Mutating a minibinder against an Atopomonas DUF7079 protein

The target sequence, from a DUF7079 domain-containing protein of Atopomonas: MDDLLSPDEQIKIWAALSDAFLDTEVNYQHIAKQICDYPLPVLEHMFFTEVTPVCAANAFAVIPTVWAAFDEKWLAEEISKNLSKKRTVLGKIAGHIKLKFLRKYFAEEWQEIARAIEAERISRRP

The starting binder, 75 residues long: SEKLYKFLQFLLFVFHFLAHDLERERYKKENGEISQREFKKIFKKIEPPPPKTMKEVAENALFYLKIVLYNLKNQ

Predicted structure:
Amino acid sequence: MDDLLSPDEQIKIWAALSDAFLDTEVNYQHIAKQICDYPLPVLEHMFFTEVTPVCAANAFAVIPTVWAAFDEKWLAEEISKNLSKKRTVLGKIAGHIKLKFLRKYFAEEWQEIARAIEAERISRRP
Amino acid sequence: SEKLYKFLQFLLFVFHFLAHDLERERYKKENGEISQREFKKIFKKIEPPPPKTMKEVAENALFYLKIVLYNLKNQ
């Protein structure tokens, strides 16, 4: 299916959403200003299924603490690798279980992003 | 083996998540509301370092399993 998002748009959205996983205070308004023009269902899908599996590595001790920003090229490469991965039946089951836990664990961050997007949309209306 | 390593990593993931969630709920009962993000800073102080070997993956999984079992016993 034709993607409504260009590769450059995808990278920008991924980078913006990844800020929610920084170990500093998260500026949800800054995130929202970068991505508020995109549909919330699309952003939610990208957050939980594409960004979170890569950026939640802190909770599982895979990468060092990230203070300022995730490297945009690294992020895009890791997400693309995950999306192209072929999985066994057991691998697919494990992935679904992990996604359920990730959705619960990062629900607060998503709600903050969604609220900030709605606030930004309201502020932009005449 | 590779299958065993992946299974242990999955267990570490599950036990880590459960331990964090249960400890946060216990903390909230005594101290009031706290976000997942804020509680992570507190919980991080007692966490083992990132595992580098299969043995360390198993040891970290056991660490979190003990926390889970303690919380379930005290519910």
């Amino acid at each position: 299916m034709d993607d409504l998002l260009s590769p450059d748009e995808q990278i920008k959205i991924w980078a913006a959403l990844s800020d929610a996983f920084l170990d500093t205070e998260v500026n949800y308004q800054h995130i929202a200003k970068q991505i508020c023009d995109y549909p919330l269902p699309v952003l939610e899908h990208m957050f939980f299924t594409e960004v979170t599996p890569v950026c939640a590595a802190n909770a599982f001790a895979v990468i060092p603490t990230v203070w300022a920003a995730f490297d945009e090229k690294w992020l895009a490469e890791e997400i693309s690798k995950n999306l192209s991965k072929k999985r066994t039946v057991l691998g697919k089951i494990a992935g679904h279980i992990k996604l359920k836990f990730l959705r619960k664990y990062f629900a607060e961050e998503w709600q903050e992003i969604a609220r900030a997007i709605e606030a930004e949309r309201i502020s932009r209306r005449p | 083996s590779e299958k065993l390593y992946k299974f242990l990593q999955f267990l570490l993931f599950v036990f880590h998540f459960l331990a964090h969630d249960l400890e946060r709920e216990r903390y909230k009962k005594e101290n009031g509301e706290i976000s997942q993000r804020e509680f992570k800073k507190i919980f991080k102080k007692i966490e083992p370092p990132p595992p580098k070997t299969m043995k360390e993956v198993a040891e970290n999984a056991l660490f979190y399993l003990k926390i889970v079992l303690y919380n379930l016993k005290n519910q």

The site combines a largely nonpolar surface, including target F60, I97, F101, L102 and Y105, with charged residues such as K98, K104 and E108. The binder's first helix lays F10, F13, V14, H16, F17, L18 and H20 along this surface, while its second helix reaches target D23 and E108. All structures and binding effects described here are computed, not measured. Mutations are always in the binder, and each mutant is built on and compared with the running best, initially the starting design.

Does H16F make this a better or a worse binder?

Prediction: A far better binder. In the first helix, H16 touches target F60, whereas phenylalanine reaches both F60 and Y105. Binder F17 also gains contact with target F60, and binder K40 hydrogen-bonds to the backbone of target Y105. A nonpolar ring probably suits these aromatic neighbours better than histidine does. H16F is carried forward.

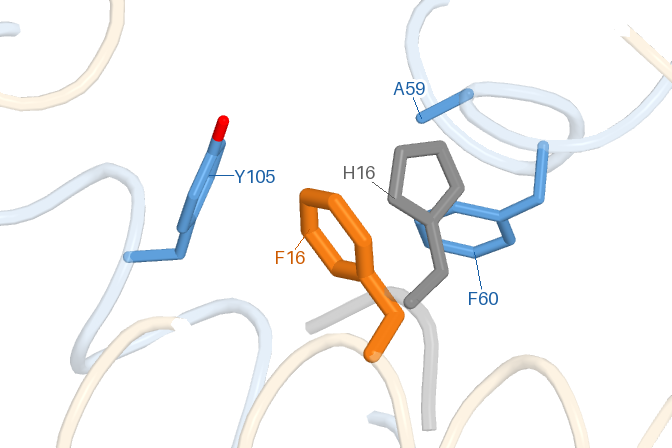
H16F is shown with the old side chain in gray, the new one in orange, and target A59, F60 and Y105 in blue. Here and below, any dashes link polar atoms that lie close in one sampled model; the discussion ignores those that don't recur across predictions.

If D21E were made, would binding to the target suffer?

Prediction: Yes, modelled binding would suffer. Binder D21, in the first helix, forms a salt bridge with target K104. Glutamate still touches that lysine but loses the bridge. The charge is unchanged, so the extra length probably misplaces the carboxylate. D21 stays.

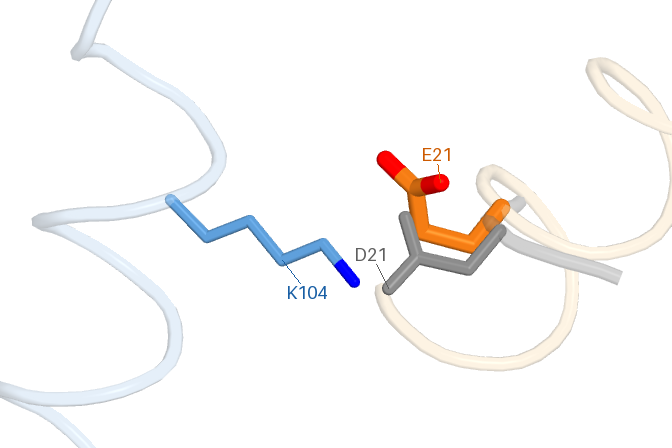
D21E is shown beside target K104.

Is binding gained or reduced with F10D+F13I+R37W?

Prediction: Greatly reduced. Binder F10 rests against target A94, I97 and K98, and binder F13 against target F60, K98, F101 and L102. In the second helix, R37 makes a backbone hydrogen bond to target E108. The mutant cannot be placed reliably on the target. Removing the phenylalanines may be costly, but no single mutation can be blamed.

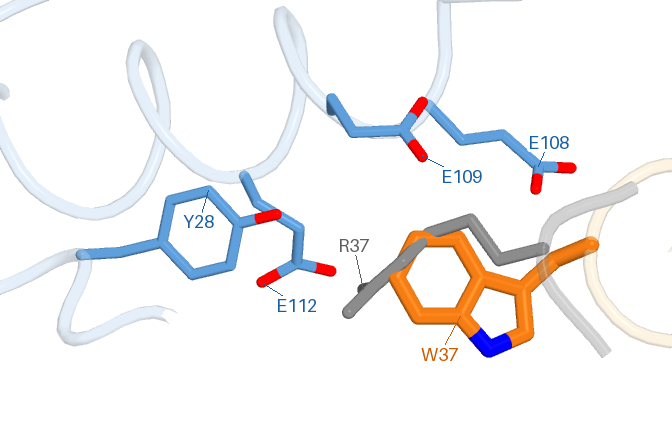
R37W is shown with target Y28, E108, E109 and E112.

Should H20L be considered a downgrade from the running best?

Prediction: Yes, a large downgrade. Histidine and leucine both lie against target Y105, so the contacts do not explain the loss. One possibility is that a flat ring fits against the tyrosine better than a branched side chain.

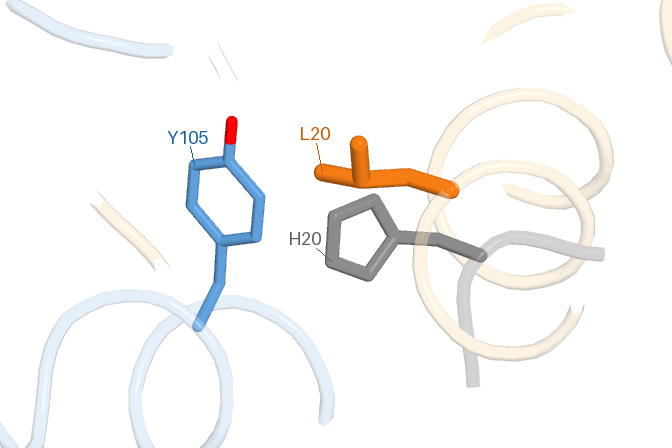
H20L is shown beside target Y105.

Would choosing F17I give me a better binder than I have now?

Prediction: No, a far worse binder. F17 sits among target F60, F101, L102 and Y105, and with isoleucine no dependable complex emerges. A shorter, branched side chain probably cannot replace a ring in this aromatic cluster.

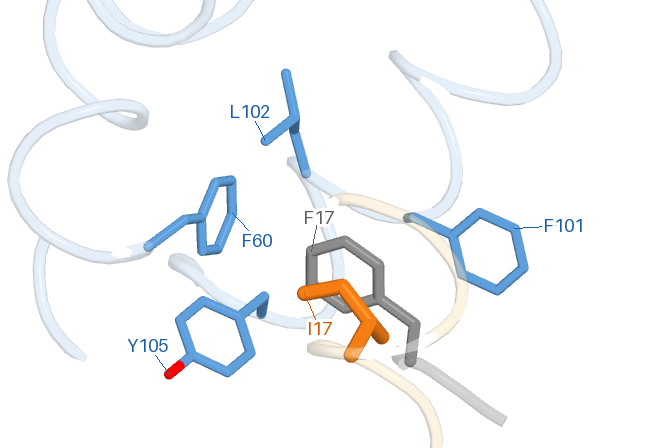
F17I is shown among target F60, F101, L102 and Y105.

Does F13W turn this into a better or a worse binder?

Prediction: A much worse binder. Tryptophan keeps the phenylalanine's contacts with target F60, K98 and L102 but loses F101. Being aromatic is apparently not enough here, and the larger ring may fit the space poorly.

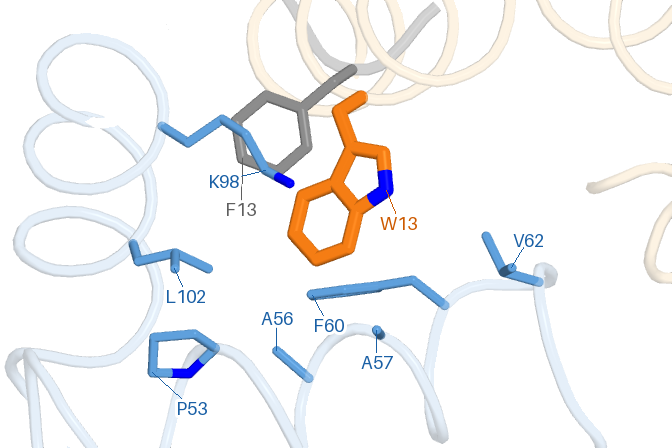
F13W is shown with nearby target residues, including F60, K98 and L102.

If F13E were made, would binding suffer?

Prediction: Yes, it is expected to weaken. Glutamate forms a salt bridge with target K98 but gives up the packing against F60, F101 and L102. Binder P50, in a loop, also leaves target A61. The new charge pair seems insufficient to repay these losses.

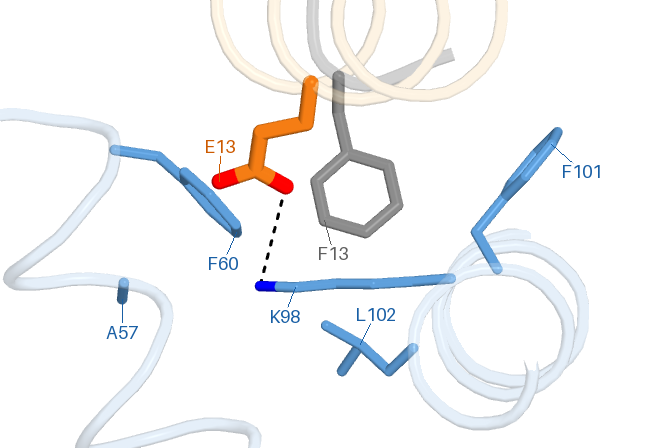
F13E is shown with target A57, F60, K98, F101 and L102.

Is binding gained or reduced with L12A?

Prediction: Neither; it is about the same. Binder L12, in the first helix, touches target F60, while alanine makes no lasting contact with the target. The leucine's contact therefore looks dispensable. With nothing gained, the running best keeps L12.

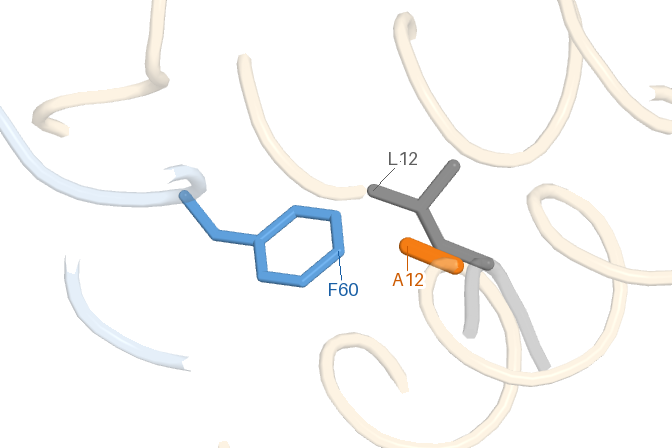
L12A is shown beside target F60.

Does F13V count as a downgrade from the running best?

Prediction: Yes, a downgrade. Valine still meets target F60 and K98 but no longer reaches F101 or L102. It probably covers less of the surface than phenylalanine while offering no polar interaction in return.

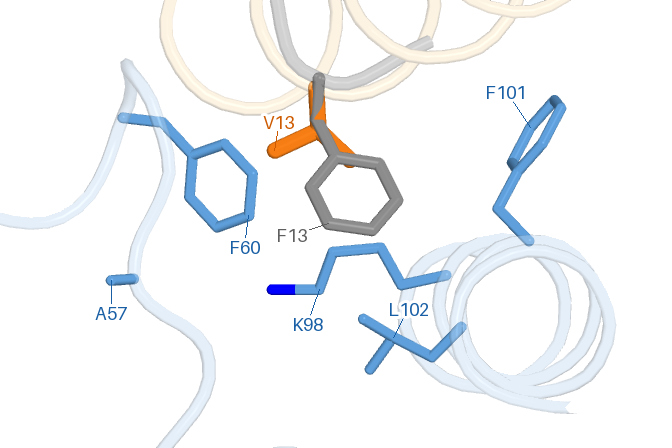
F13V is shown with target A57, F60, K98, F101 and L102.

Would F10Q give me a better binder than I have now?

Prediction: No, a much worse one. F10 lies against target A94, I97 and K98, whereas glutamine only grazes K98. Binder F13 and V14 also lose contact with target F101, suggesting that the nonpolar ring helps seat this stretch of the first helix.

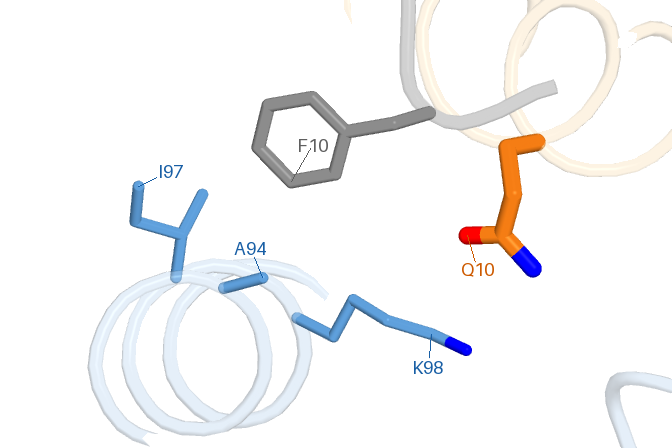
F10Q is shown with target A94, I97 and K98.

Does R37I+K40D+K52L make the binder better or worse?

Prediction: Far worse. Beforehand, binder R37 has its backbone hydrogen bond to target E108, and the loop residue K52 has no steady partner. Binder K40 leans on target Y105, hydrogen-bonds to its backbone and forms a salt bridge with target E109. The mutant has no trustworthy bound arrangement. Placing aspartate near E109 is a plausible cause, although K40D is not tested alone.

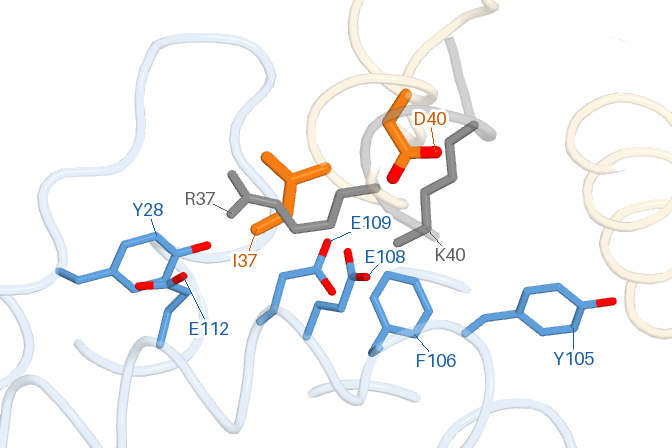
R37I and K40D are shown with target residues including Y105, E108 and E109.

If F13Q+F17Y+R37N were made, would binding suffer?

Prediction: No, it would hold roughly steady. Binder Q13 loses target F101 and L102 but keeps F60 and hydrogen-bonds to K98. Binder Y17 retains the contacts with target F60, F101, L102 and Y105. Binder N37 keeps the backbone bond to target E108 and adds packing and further hydrogen bonding there. Meanwhile, binder F10 loses target I97 and K98. Gains may offset losses, but their shares cannot be separated. The running best stays.

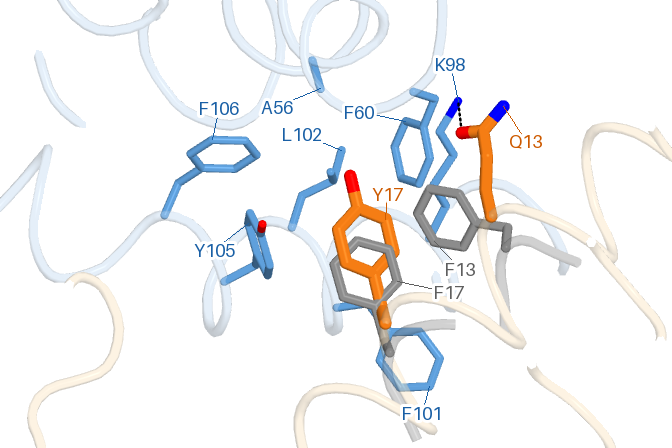
F13Q and F17Y are shown with target residues including F60, K98, F101 and Y105.

Is binding gained or reduced with F17E?

Prediction: Sharply reduced. The ring that sits against target F60, F101, L102 and Y105 is removed, and the binder's placement becomes uncertain. Burying a negative charge among these side chains is likely to be unfavorable.

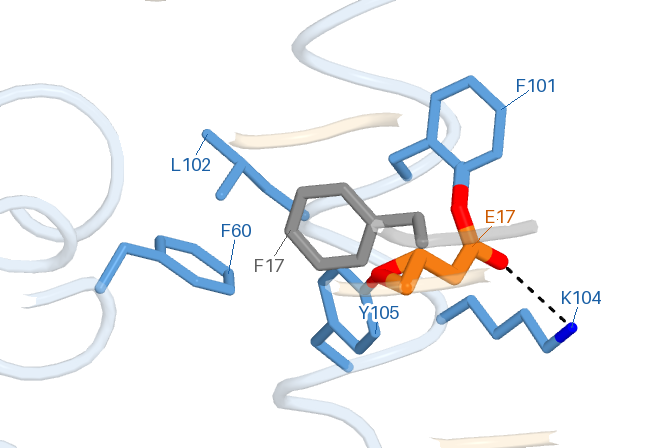
F17E is shown with target F60, F101, L102, K104 and Y105.

Should R37I alone be considered a downgrade from the running best?

Prediction: No, an upgrade. Isoleucine preserves the backbone hydrogen bond to target E108 and adds packing against E108 and E109. Glutamates have nonpolar carbons below their charged tips, and a compact side chain may fit against them better than arginine. This also points to K40D or K52L as the trouble in R37I+K40D+K52L. R37I joins H16F in the running best.

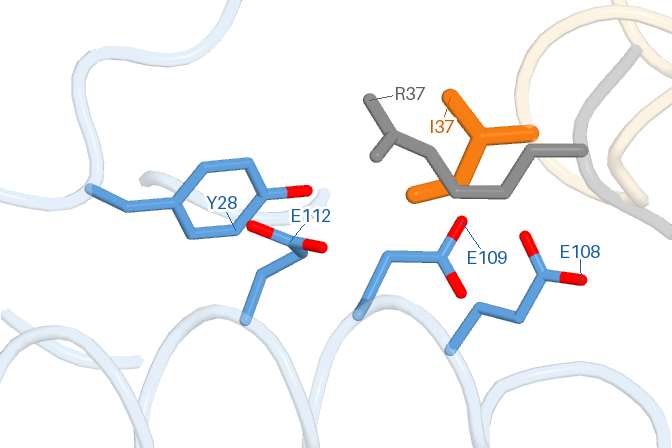
R37I is shown with target Y28, E108, E109 and E112.

Would choosing Q9L+F17R+P50L give me a better binder?

Prediction: No, a far worse binder. In the running best, Q9 in the first helix has no persistent target contact, F17 meets target F101, L102 and Y105, and P50 touches target V62. The mutant yields no convincing complex. A charge at position 17 may again be responsible, but the other mutations could contribute.

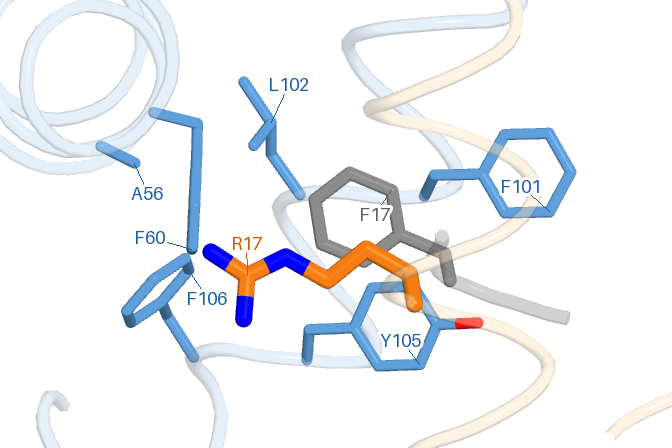
F17R is shown with target residues including F60, F101, L102 and Y105.

Does F16M make this a better or a worse binder?

Prediction: A worse binder. In the running best, F16 lies against target Y105. Methionine touches target F60 instead, and binder H20 gains a hydrogen bond to Y105. Like the original histidine, methionine misses Y105, suggesting that reaching it from position 16 matters. F16 stays.

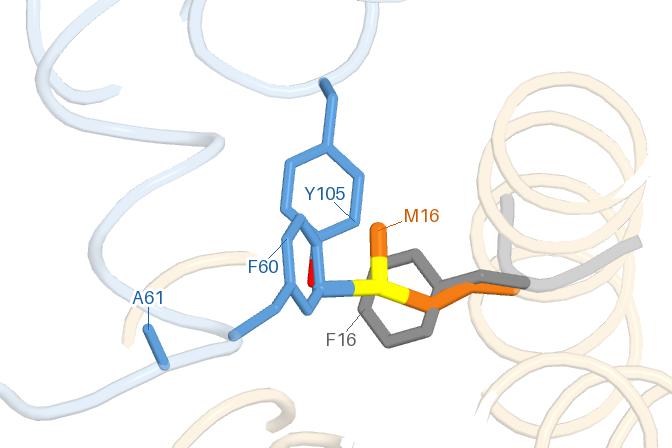
F16M is shown with target F60, A61 and Y105.

If F17H+H20F+R24Y were made, would binding suffer?

Prediction: No, computed binding would improve. Binder H17 keeps target F101 and Y105 and exchanges L102 for F60. Binder F20 rests on target Y105 as histidine does, and binder Y24, like the arginine it replaces, only brushes target E108. Binder E38 comes close to target E25, a potentially repulsive pairing. These contacts do not clearly explain the gain, and no mutation can be credited alone, although positions 17 and 20 both keep a ring. All three mutations are carried forward.

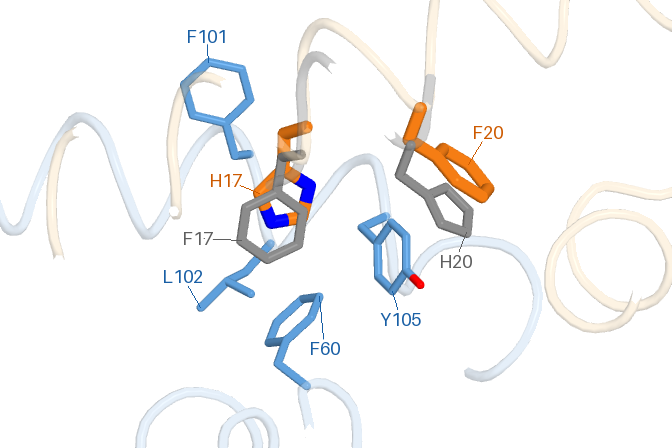
F17H and H20F are shown with target F60, F101, L102 and Y105.

The best design overall is H16F+F17H+H20F+R24Y+R37I. It is predicted to bind far better than the start, and its interface is modelled with confidence.

Its sequence is: SEKLYKFLQFLLFVFFHLAFDLEYERYKKENGEISQIEFKKIFKKIEPPPPKTMKEVAENALFYLKIVLYNLKNQ

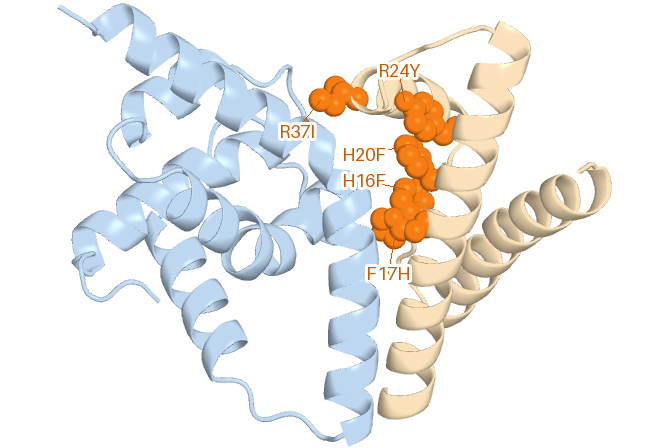
The whole final complex is shown with the target in pale blue, the binder in pale orange, and side chains that differ from the start as orange spheres.

Against this target, the predictions favor a first helix that presents rings to the nonpolar surface. They prefer phenylalanine at binder position 10 against target A94, I97 and K98, at 13 against target K98, F101 and L102, and at 16 against target F60 and Y105. Glutamine at 13 is tolerated in one combination. Positions 17 and 20, both beside target Y105, appear to need a ring: phenylalanine at 17, or tyrosine or histidine alongside other mutations, and histidine or, in combination, phenylalanine at 20.

Around this core, the predictions favor aspartate at binder position 21 for target K104, isoleucine at 37 against target E108 and E109, and probably lysine at 40 for target Y105 and E109. They disfavor glutamine at 10, tryptophan, valine or glutamate at 13, histidine or methionine at 16, a charge at 17, a branched aliphatic side chain at 17 or 20, and a longer acid at 21.